The target is an anti-sigma factor antagonist from Burkholderia, and the binder is an antibody Fv. The site spans helices and neighbouring loops, combining a hydrophobic patch, a glycine-rich loop and several charged side chains.

Target sequence: MTTCRCWRWNVCRVDRFTSVTGTLGETMLTEMSNSGDIKVIKVLPQRFDASVAPQIRDELVSLARQGVAKLVLDLQCVKFVDSSGLGAMVSGFKALGGKGDIVLCGVADGVKSMLQLTRMDRVFAVVPDTDAACAHLQA

Starting design: VH: QVELVQSGAEVKKPGESLKISCKGSGYDFGRSFIGWVRQAPGKGLEWMGIIFPILDFKRYSPSFQGQVTISADKSISTAYLQWSSLKASDTAMYYCATVRRPSFLLLYWGQGTLVTVSS VL: DIALTQPASVSGSPGQSITISCTGTSSDVGGFNHVSWYQQHPGKAPKLMIYDVSIRPSGVSNRFSGSKSGNTASLTISGLQAEDEADYYCSSADGNEYSRVFGGGTKLTVL

Co-folded model of the target and the binder:
């Protein structure tokens, strides 16, 4: 259905489907797309904890080292974040070297409460969705 | 409005310690980086280093690593620059500035603190 | 430390336009679009005039404009006024984390 492909799926979502079908046994933790010079990273696990945090940290740090300055971390699939997940996000933030920013979107109420209790909502801007996040980074 | 107010001028002797301050208001002190810039008499601006207060995360320019300590107290929205043993070459104007993301932008500057170190 | 190269001084008459150059390398001015310009009057703190090569902050006169070509950034001031007499510094990101490099400064004299 051409309209479904045009509306629902961009290049990164097509890549994610391809990766999932082609990578049995390999852990795919993020779905990535671009909006201009902004990298959008969707975190796929429902639990952003020690089991996934090291790999996601390394992906964020790698993007920063490649010179990606504007990052959106889409947490719409995430139901739980612990100190390991927060540490991964902070490591990505620090790796930007003062030349970029990370904005969070799609944050569930339970995760938002955790961000507030840890004061991470003062480190990372939290906005409703990817469109708002991209607007925030272009402002 | 965003304002950075620095502590007053200092006259010191070599070997003495010193801690100067930069108090912020009118913005979320925790969300902003605070940067320090030196300007020796008759000279240009020189980057010293940065702190992100809510994380107590700091980085120094290589020229200043080990020469000064950058710190902050979030409860009073204040950043600090500290020497354990001043040298005559530390004579300069010292500015703090907010550093805005994502552009690493030195946006709002304090009025400066003149430090004079002489025998 | 390493400074970006600016002319030591420039001058112009009221109403004229002048341009201040800021030359770096491919590792700073040429490699990043994070060039900023600061105005500093005697005894005062620097004031941001231009950031990200060409963007004016709110409250800065549209007489100030910025551009970049290769490794050289430029600040242009049109319609010179007496209060424009100041020192002007360029600054650029470089490849180091949490680091900026500054130019040596340019003294603008309004004749």

All structures described here, and all gains, losses and ties in binding, are computed rather than measured. Residues are numbered sequentially along each chain, not by an antibody convention. Each variant is made from, and compared with, the best design so far, called the working design.

## Heavy-chain Gly30Gln

Heavy-chain Gly30, in CDR-H1, only grazes target Arg122. The Gly30Gln variant is predicted to leave the antibody far less able to bind the target and is set aside. No reliable model of the complex emerges, so contacts cannot explain the loss.

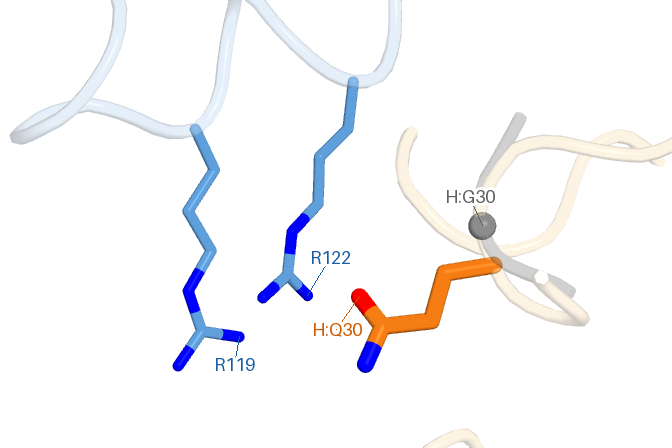
Heavy-chain Gly30Gln, with the old residue in gray, the new one in orange, and target Arg119 and Arg122 in blue. Here and below, any dashes link polar atoms that lie close in one sampled model; only those that persist from model to model count as bonds in the text.

## Light-chain Ile55Lys

Light-chain Ile55, in CDR-L2, has no consistent contact with the target. Against the working design, Ile55Lys wins on predicted affinity and is carried forward. The lysine just reaches target Gln138. A long polar side chain may suit this edge of the site better than a branched hydrophobic one.

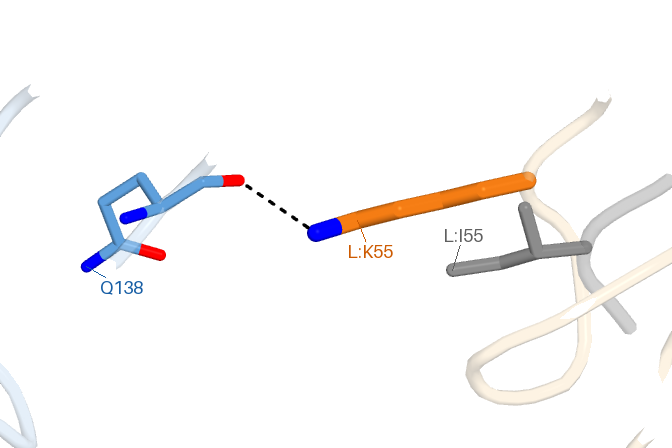
Light-chain Ile55Lys with target Gln138.

## Heavy-chain Phe104Gln

Heavy-chain Phe104, in CDR-H3, rests against target Gly98. On this prediction, Phe104Gln would make binding much weaker, so phenylalanine stays. The variant cannot be placed on the target with confidence. Glycine leaves its backbone exposed to a flat ring, and a flexible amide probably covers that surface poorly.

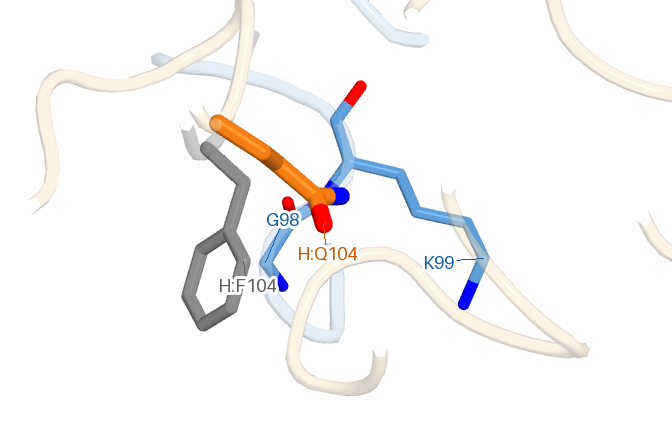
Heavy-chain Phe104Gln, superimposed on the working design's pose, with target Gly98.

## Heavy-chain Gly30Asp

In the working design, heavy-chain Gly30 lightly brushes target Arg122 and Val123. For binding to the target, Gly30Asp is predicted to be beneficial, and it is adopted. The aspartate forms a salt bridge with target Arg119. Since neutral glutamine fares badly here, the gain probably reflects a well-placed negative charge more than added bulk.

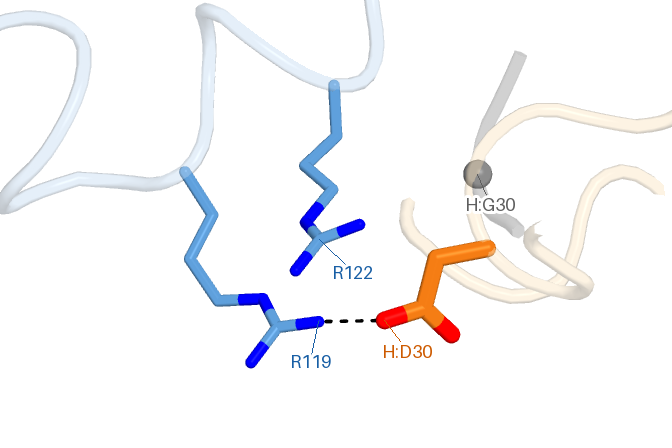
Heavy-chain Gly30Asp with target Arg119 and Arg122.

## Heavy-chain Phe104Ala

This mutation trims heavy-chain Phe104, which covers target Gly98, to a methyl side chain. The variant is expected to bind far less tightly than the working design and is dropped. Its bound arrangement is uncertain. With both a polar and a small nonpolar replacement disfavored, the large ring itself appears to matter.

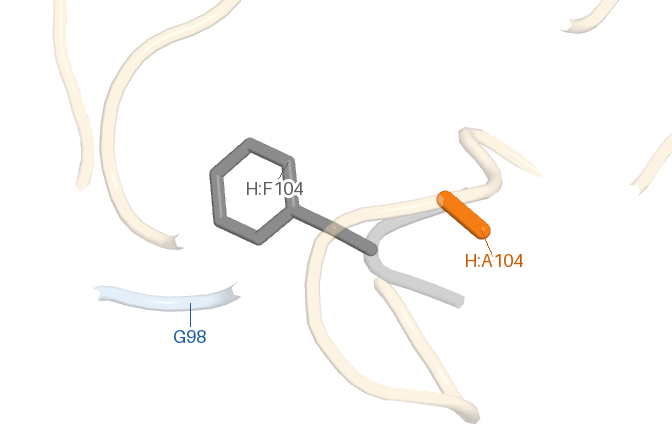
Heavy-chain Phe104Ala, superimposed on the working design's pose, with target Gly98.

## Heavy-chain Phe57Arg and Pro102Gly, light-chain Tyr98Asp

Heavy-chain Phe57 (CDR-H2) lies against target Lys94, and heavy-chain Pro102 (CDR-H3) against target Gly100 and Asp101. Light-chain Tyr98 (CDR-L3) hydrogen-bonds to the backbone of target Lys94, shares a backbone hydrogen bond with target Gly97, and covers target Gly97 and Gly98. Together, the three mutations are predicted to leave the antibody far less able to bind, and none is kept.

Each new residue still hydrogen-bonds to the target backbone: the arginine at Lys94, the glycine at Gly100 and the aspartate at Gly98. Elsewhere, packing is gained at target Lys94 but lost at target Val123, Arg119 and Gly97. A positive charge beside lysine, a looser CDR-H3 and the loss of two aromatic rings could all contribute, but their effects cannot be separated.

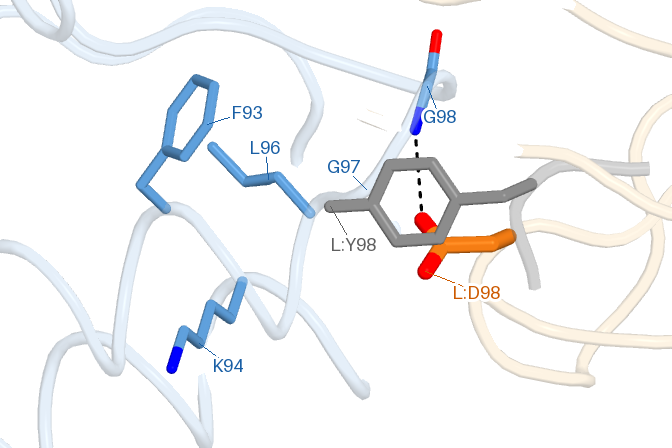
Light-chain Tyr98Asp with target Phe93, Lys94, Leu96, Gly97 and Gly98.

## Heavy-chain Arg31Asn

Heavy-chain Arg31, in CDR-H1, hydrogen-bonds to the backbone of target Asp121 and leans on target Arg122. Against the working design, Arg31Asn roughly ties on predicted affinity, and arginine is retained. The asparagine still meets target Arg122 and now bonds to its backbone, while heavy-chain Phe52 loses contact with target Val123. One backbone hydrogen bond plausibly stands in for the other.

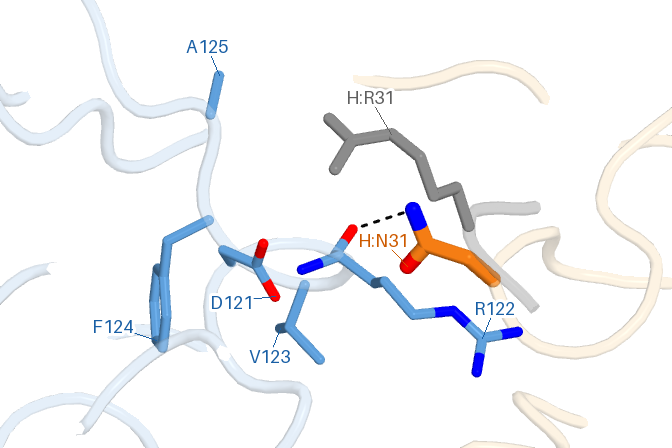
Heavy-chain Arg31Asn with the target segment from Asp121 to Ala125.

## Light-chain Glu97Arg

Light-chain Glu97, in CDR-L3, sits against target Gly97. On this prediction, Glu97Arg would make binding much weaker, and it is discarded. The arginine preserves that contact but lies near target Arg65, and light-chain His34 loses its hydrogen bond and packing with target Lys99. Repulsion between the arginines is a likely cause.

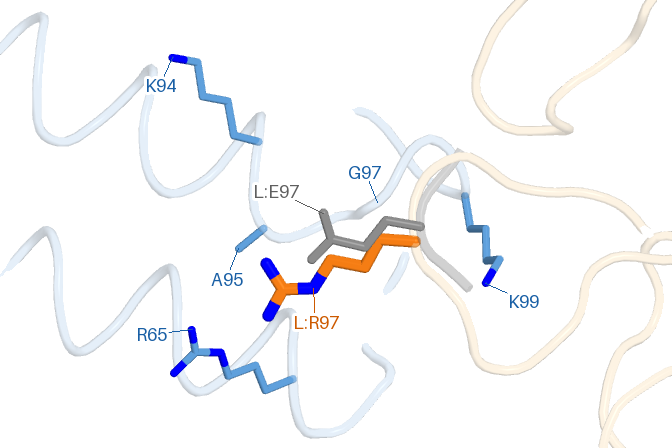
Light-chain Glu97Arg with target Arg65, Lys94, Ala95, Gly97 and Lys99.

## Light-chain Lys55Gln

In the working design, light-chain Lys55 lies close to another positive residue, target Lys70. For binding to the target, Lys55Gln is computed to be strongly detrimental, so lysine stays. The variant yields no dependable pose. Removing a like-charge pairing would ordinarily help, and the contacts leave this result unexplained.

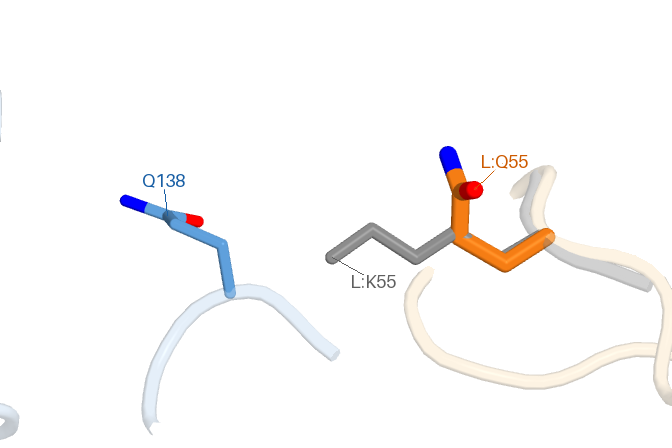
Light-chain Lys55Gln, superimposed on the working design's pose, with target Gln138.

## Heavy-chain Asp28Glu and Phe52Ser, light-chain Phe32Gln

Heavy-chain Asp28 (CDR-H1) forms a salt bridge with target Arg122, heavy-chain Phe52 (CDR-H2) covers target Phe93 and Val123, and light-chain Phe32 (CDR-L1) lies along target Lys99. The triple variant is expected to bind far less tightly than the working design and is not kept. Its contacts cannot be assigned reliably. Replacing two rings with polar groups may cost hydrophobic packing, although no single mutation can be blamed.

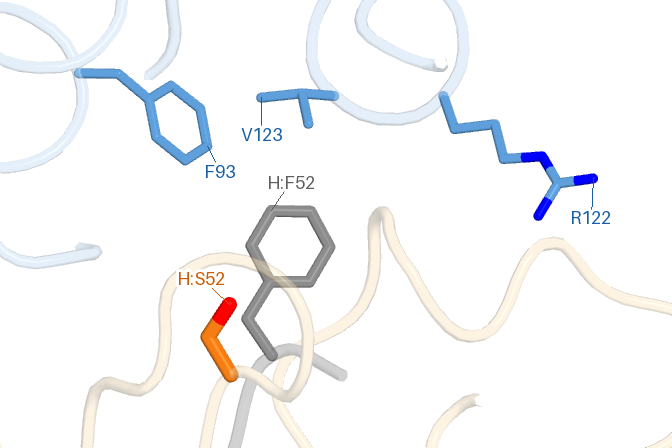
Heavy-chain Phe52Ser with target Phe93, Arg122 and Val123.

## Light-chain Tyr98Asn

Light-chain Tyr98 engages target Lys94, Gly97 and Gly98 through hydrogen bonds and packing. The Tyr98Asn variant is predicted to leave the antibody about as able to bind, and the working design is unchanged. The asparagine only skims target Ala95, Gly97 and Lys99. Two packing contacts disappear elsewhere, but heavy-chain Phe33, Pro102 and Phe104 gain contacts with target Gly98, Leu137 and Lys99, respectively. These may compensate for the missing tyrosine.

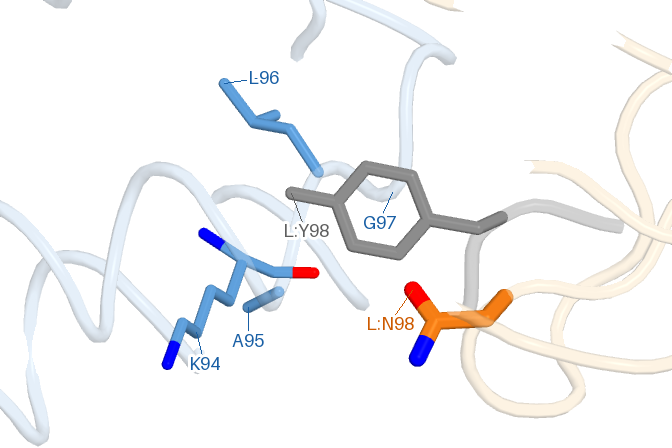
Light-chain Tyr98Asn, with the earlier binder superimposed on the new pose, beside target Lys94 to Gly97.

## Heavy-chain Phe33Trp and Ile54Leu, light-chain Tyr98Thr

Heavy-chain Phe33 (CDR-H1) touches target Phe93, heavy-chain Ile54 (CDR-H2) touches target Arg119 and Val123, and light-chain Tyr98 meets target Lys94, Gly97 and Gly98. Against the working design, this variant wins on predicted affinity, and all three mutations are carried forward.

The antibody shifts on the target. The tryptophan spans target Phe93, Gly97 and Gly98, the leucine meets target Arg122 and Val123, and the threonine has no lasting contact. Heavy-chain Phe104 gains target Lys99 and light-chain Phe32 gains target Gly67, while heavy-chain Arg31, Phe52 and Arg101 each lose an interaction. The benefit may lie in this new seating and cannot be credited to one mutation.

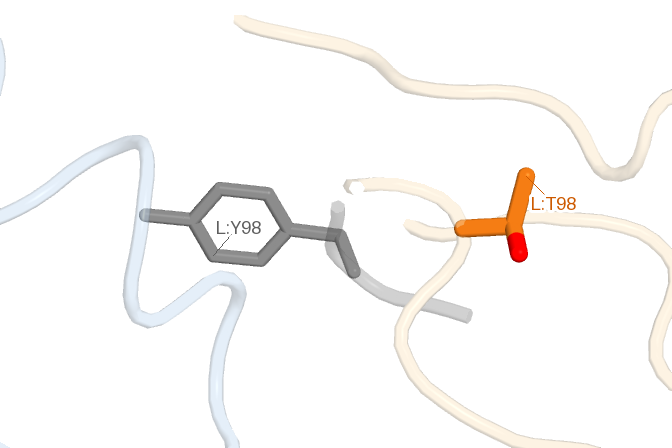
Light-chain Tyr98Thr, with the earlier binder superimposed on the new pose and no target residue near enough to draw.

## Heavy-chain Trp33Phe

Heavy-chain Trp33, which spans target Phe93, Gly97 and Gly98, reverts to phenylalanine. On this prediction, Trp33Phe would make binding stronger, and it is adopted. The smaller ring keeps target Phe93 and Gly98 and may fit between them more easily. Other changes offer no explanation: heavy-chain Leu54 loses target Val123, and heavy-chain framework Lys74 approaches the like-charged target Arg119. The preceding gain therefore probably arises from heavy-chain Ile54Leu, light-chain Tyr98Thr or both.

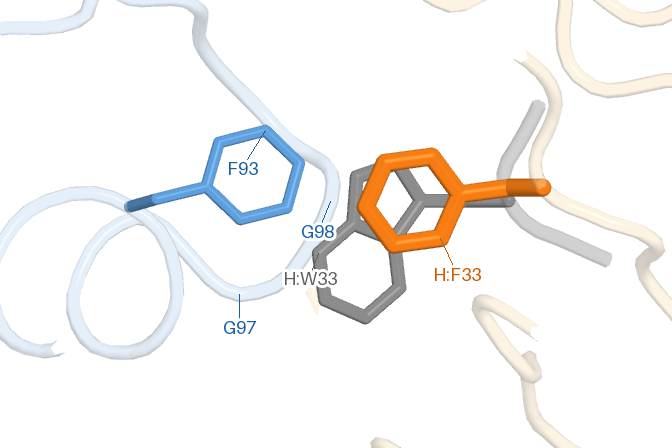
Heavy-chain Trp33Phe with target Phe93, Gly97 and Gly98.

## Light-chain Asn96Ser

Light-chain Asn96, in CDR-L3, hydrogen-bonds through its backbone to target Lys99. The Asn96Ser variant is expected to bind about as well as the working design and is not adopted. Serine keeps the same bond, which likely makes the side chain of little consequence. Nearby changes are mixed, including a salt bridge from light-chain Glu97 to target Arg65 and a like-charge approach of light-chain Lys55 to target Lys70.

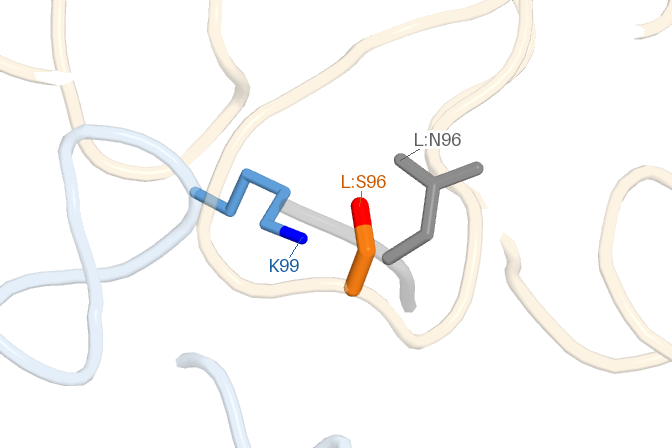
Light-chain Asn96Ser with target Lys99.

## Heavy-chain Phe52Met

Heavy-chain Phe52 sits against target Phe93 and Val123. The Phe52Met variant is predicted to leave the antibody far less able to bind and is rejected. Methionine retains only target Phe93, while heavy-chain Leu54 picks up target Val123. Hydrophobicity alone seems insufficient, perhaps because a rigid ring fills this patch better than a flexible chain.

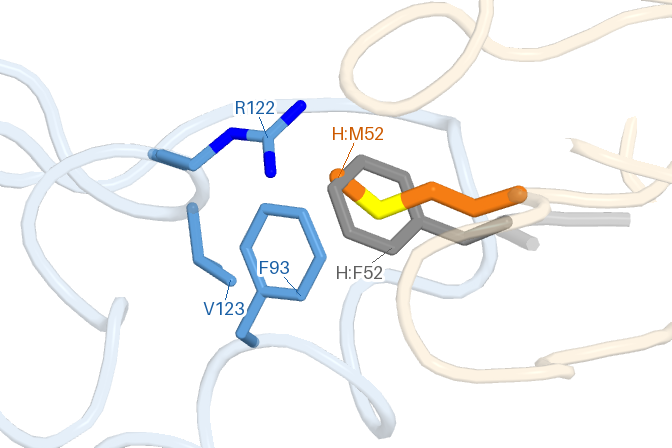
Heavy-chain Phe52Met with target Phe93, Arg122 and Val123.

## The resulting design and the target's preferences

The best design overall is the heavy-chain Trp33Phe variant. It differs from the start by heavy-chain Gly30Asp and Ile54Leu and light-chain Ile55Lys and Tyr98Thr. Its predicted binding is far better than the starting design's, and its interface is modelled with confidence.

Final design: VH: QVELVQSGAEVKKPGESLKISCKGSGYDFDRSFIGWVRQAPGKGLEWMGIIFPLLDFKRYSPSFQGQVTISADKSISTAYLQWSSLKASDTAMYYCATVRRPSFLLLYWGQGTLVTVSS VL: DIALTQPASVSGSPGQSITISCTGTSSDVGGFNHVSWYQQHPGKAPKLMIYDVSKRPSGVSNRFSGSKSGNTASLTISGLQAEDEADYYCSSADGNETSRVFGGGTKLTVL

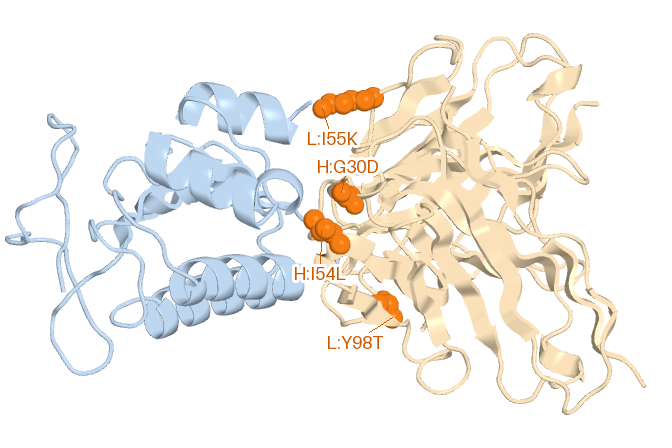
The whole final complex, with the target in pale blue, the binder in pale orange and side chains that differ from the start as orange spheres.

The predictions favor an aromatic core, with phenylalanine at heavy-chain positions 33, 52 and 104 covering target Phe93, Val123 and the loop around Gly98. Heavy-chain Leu55 and Phe57 extend this packing, and heavy-chain Arg101 pairs with target Asp101, although none of these three is tested alone.

Around the core, they favor acidic residues facing the target's arginines: heavy-chain Asp30 at Arg119, light-chain Glu97 toward Arg65 and, judging from contacts, heavy-chain Asp28 at Arg122. Lysine is preferred at light-chain position 55, where it bonds to the backbone of target Gln138 in the final model. Heavy-chain Leu54 and light-chain Thr98 are favored as a pair, while heavy-chain position 31 and light-chain position 96 tolerate the polar replacements tried.

The predictions argue against shrinking the ring at heavy-chain position 104, exchanging it for a flexible chain at 52 or enlarging it at 33. They also disfavor glutamine at heavy-chain position 30 or light-chain position 55, and arginine at light-chain position 97.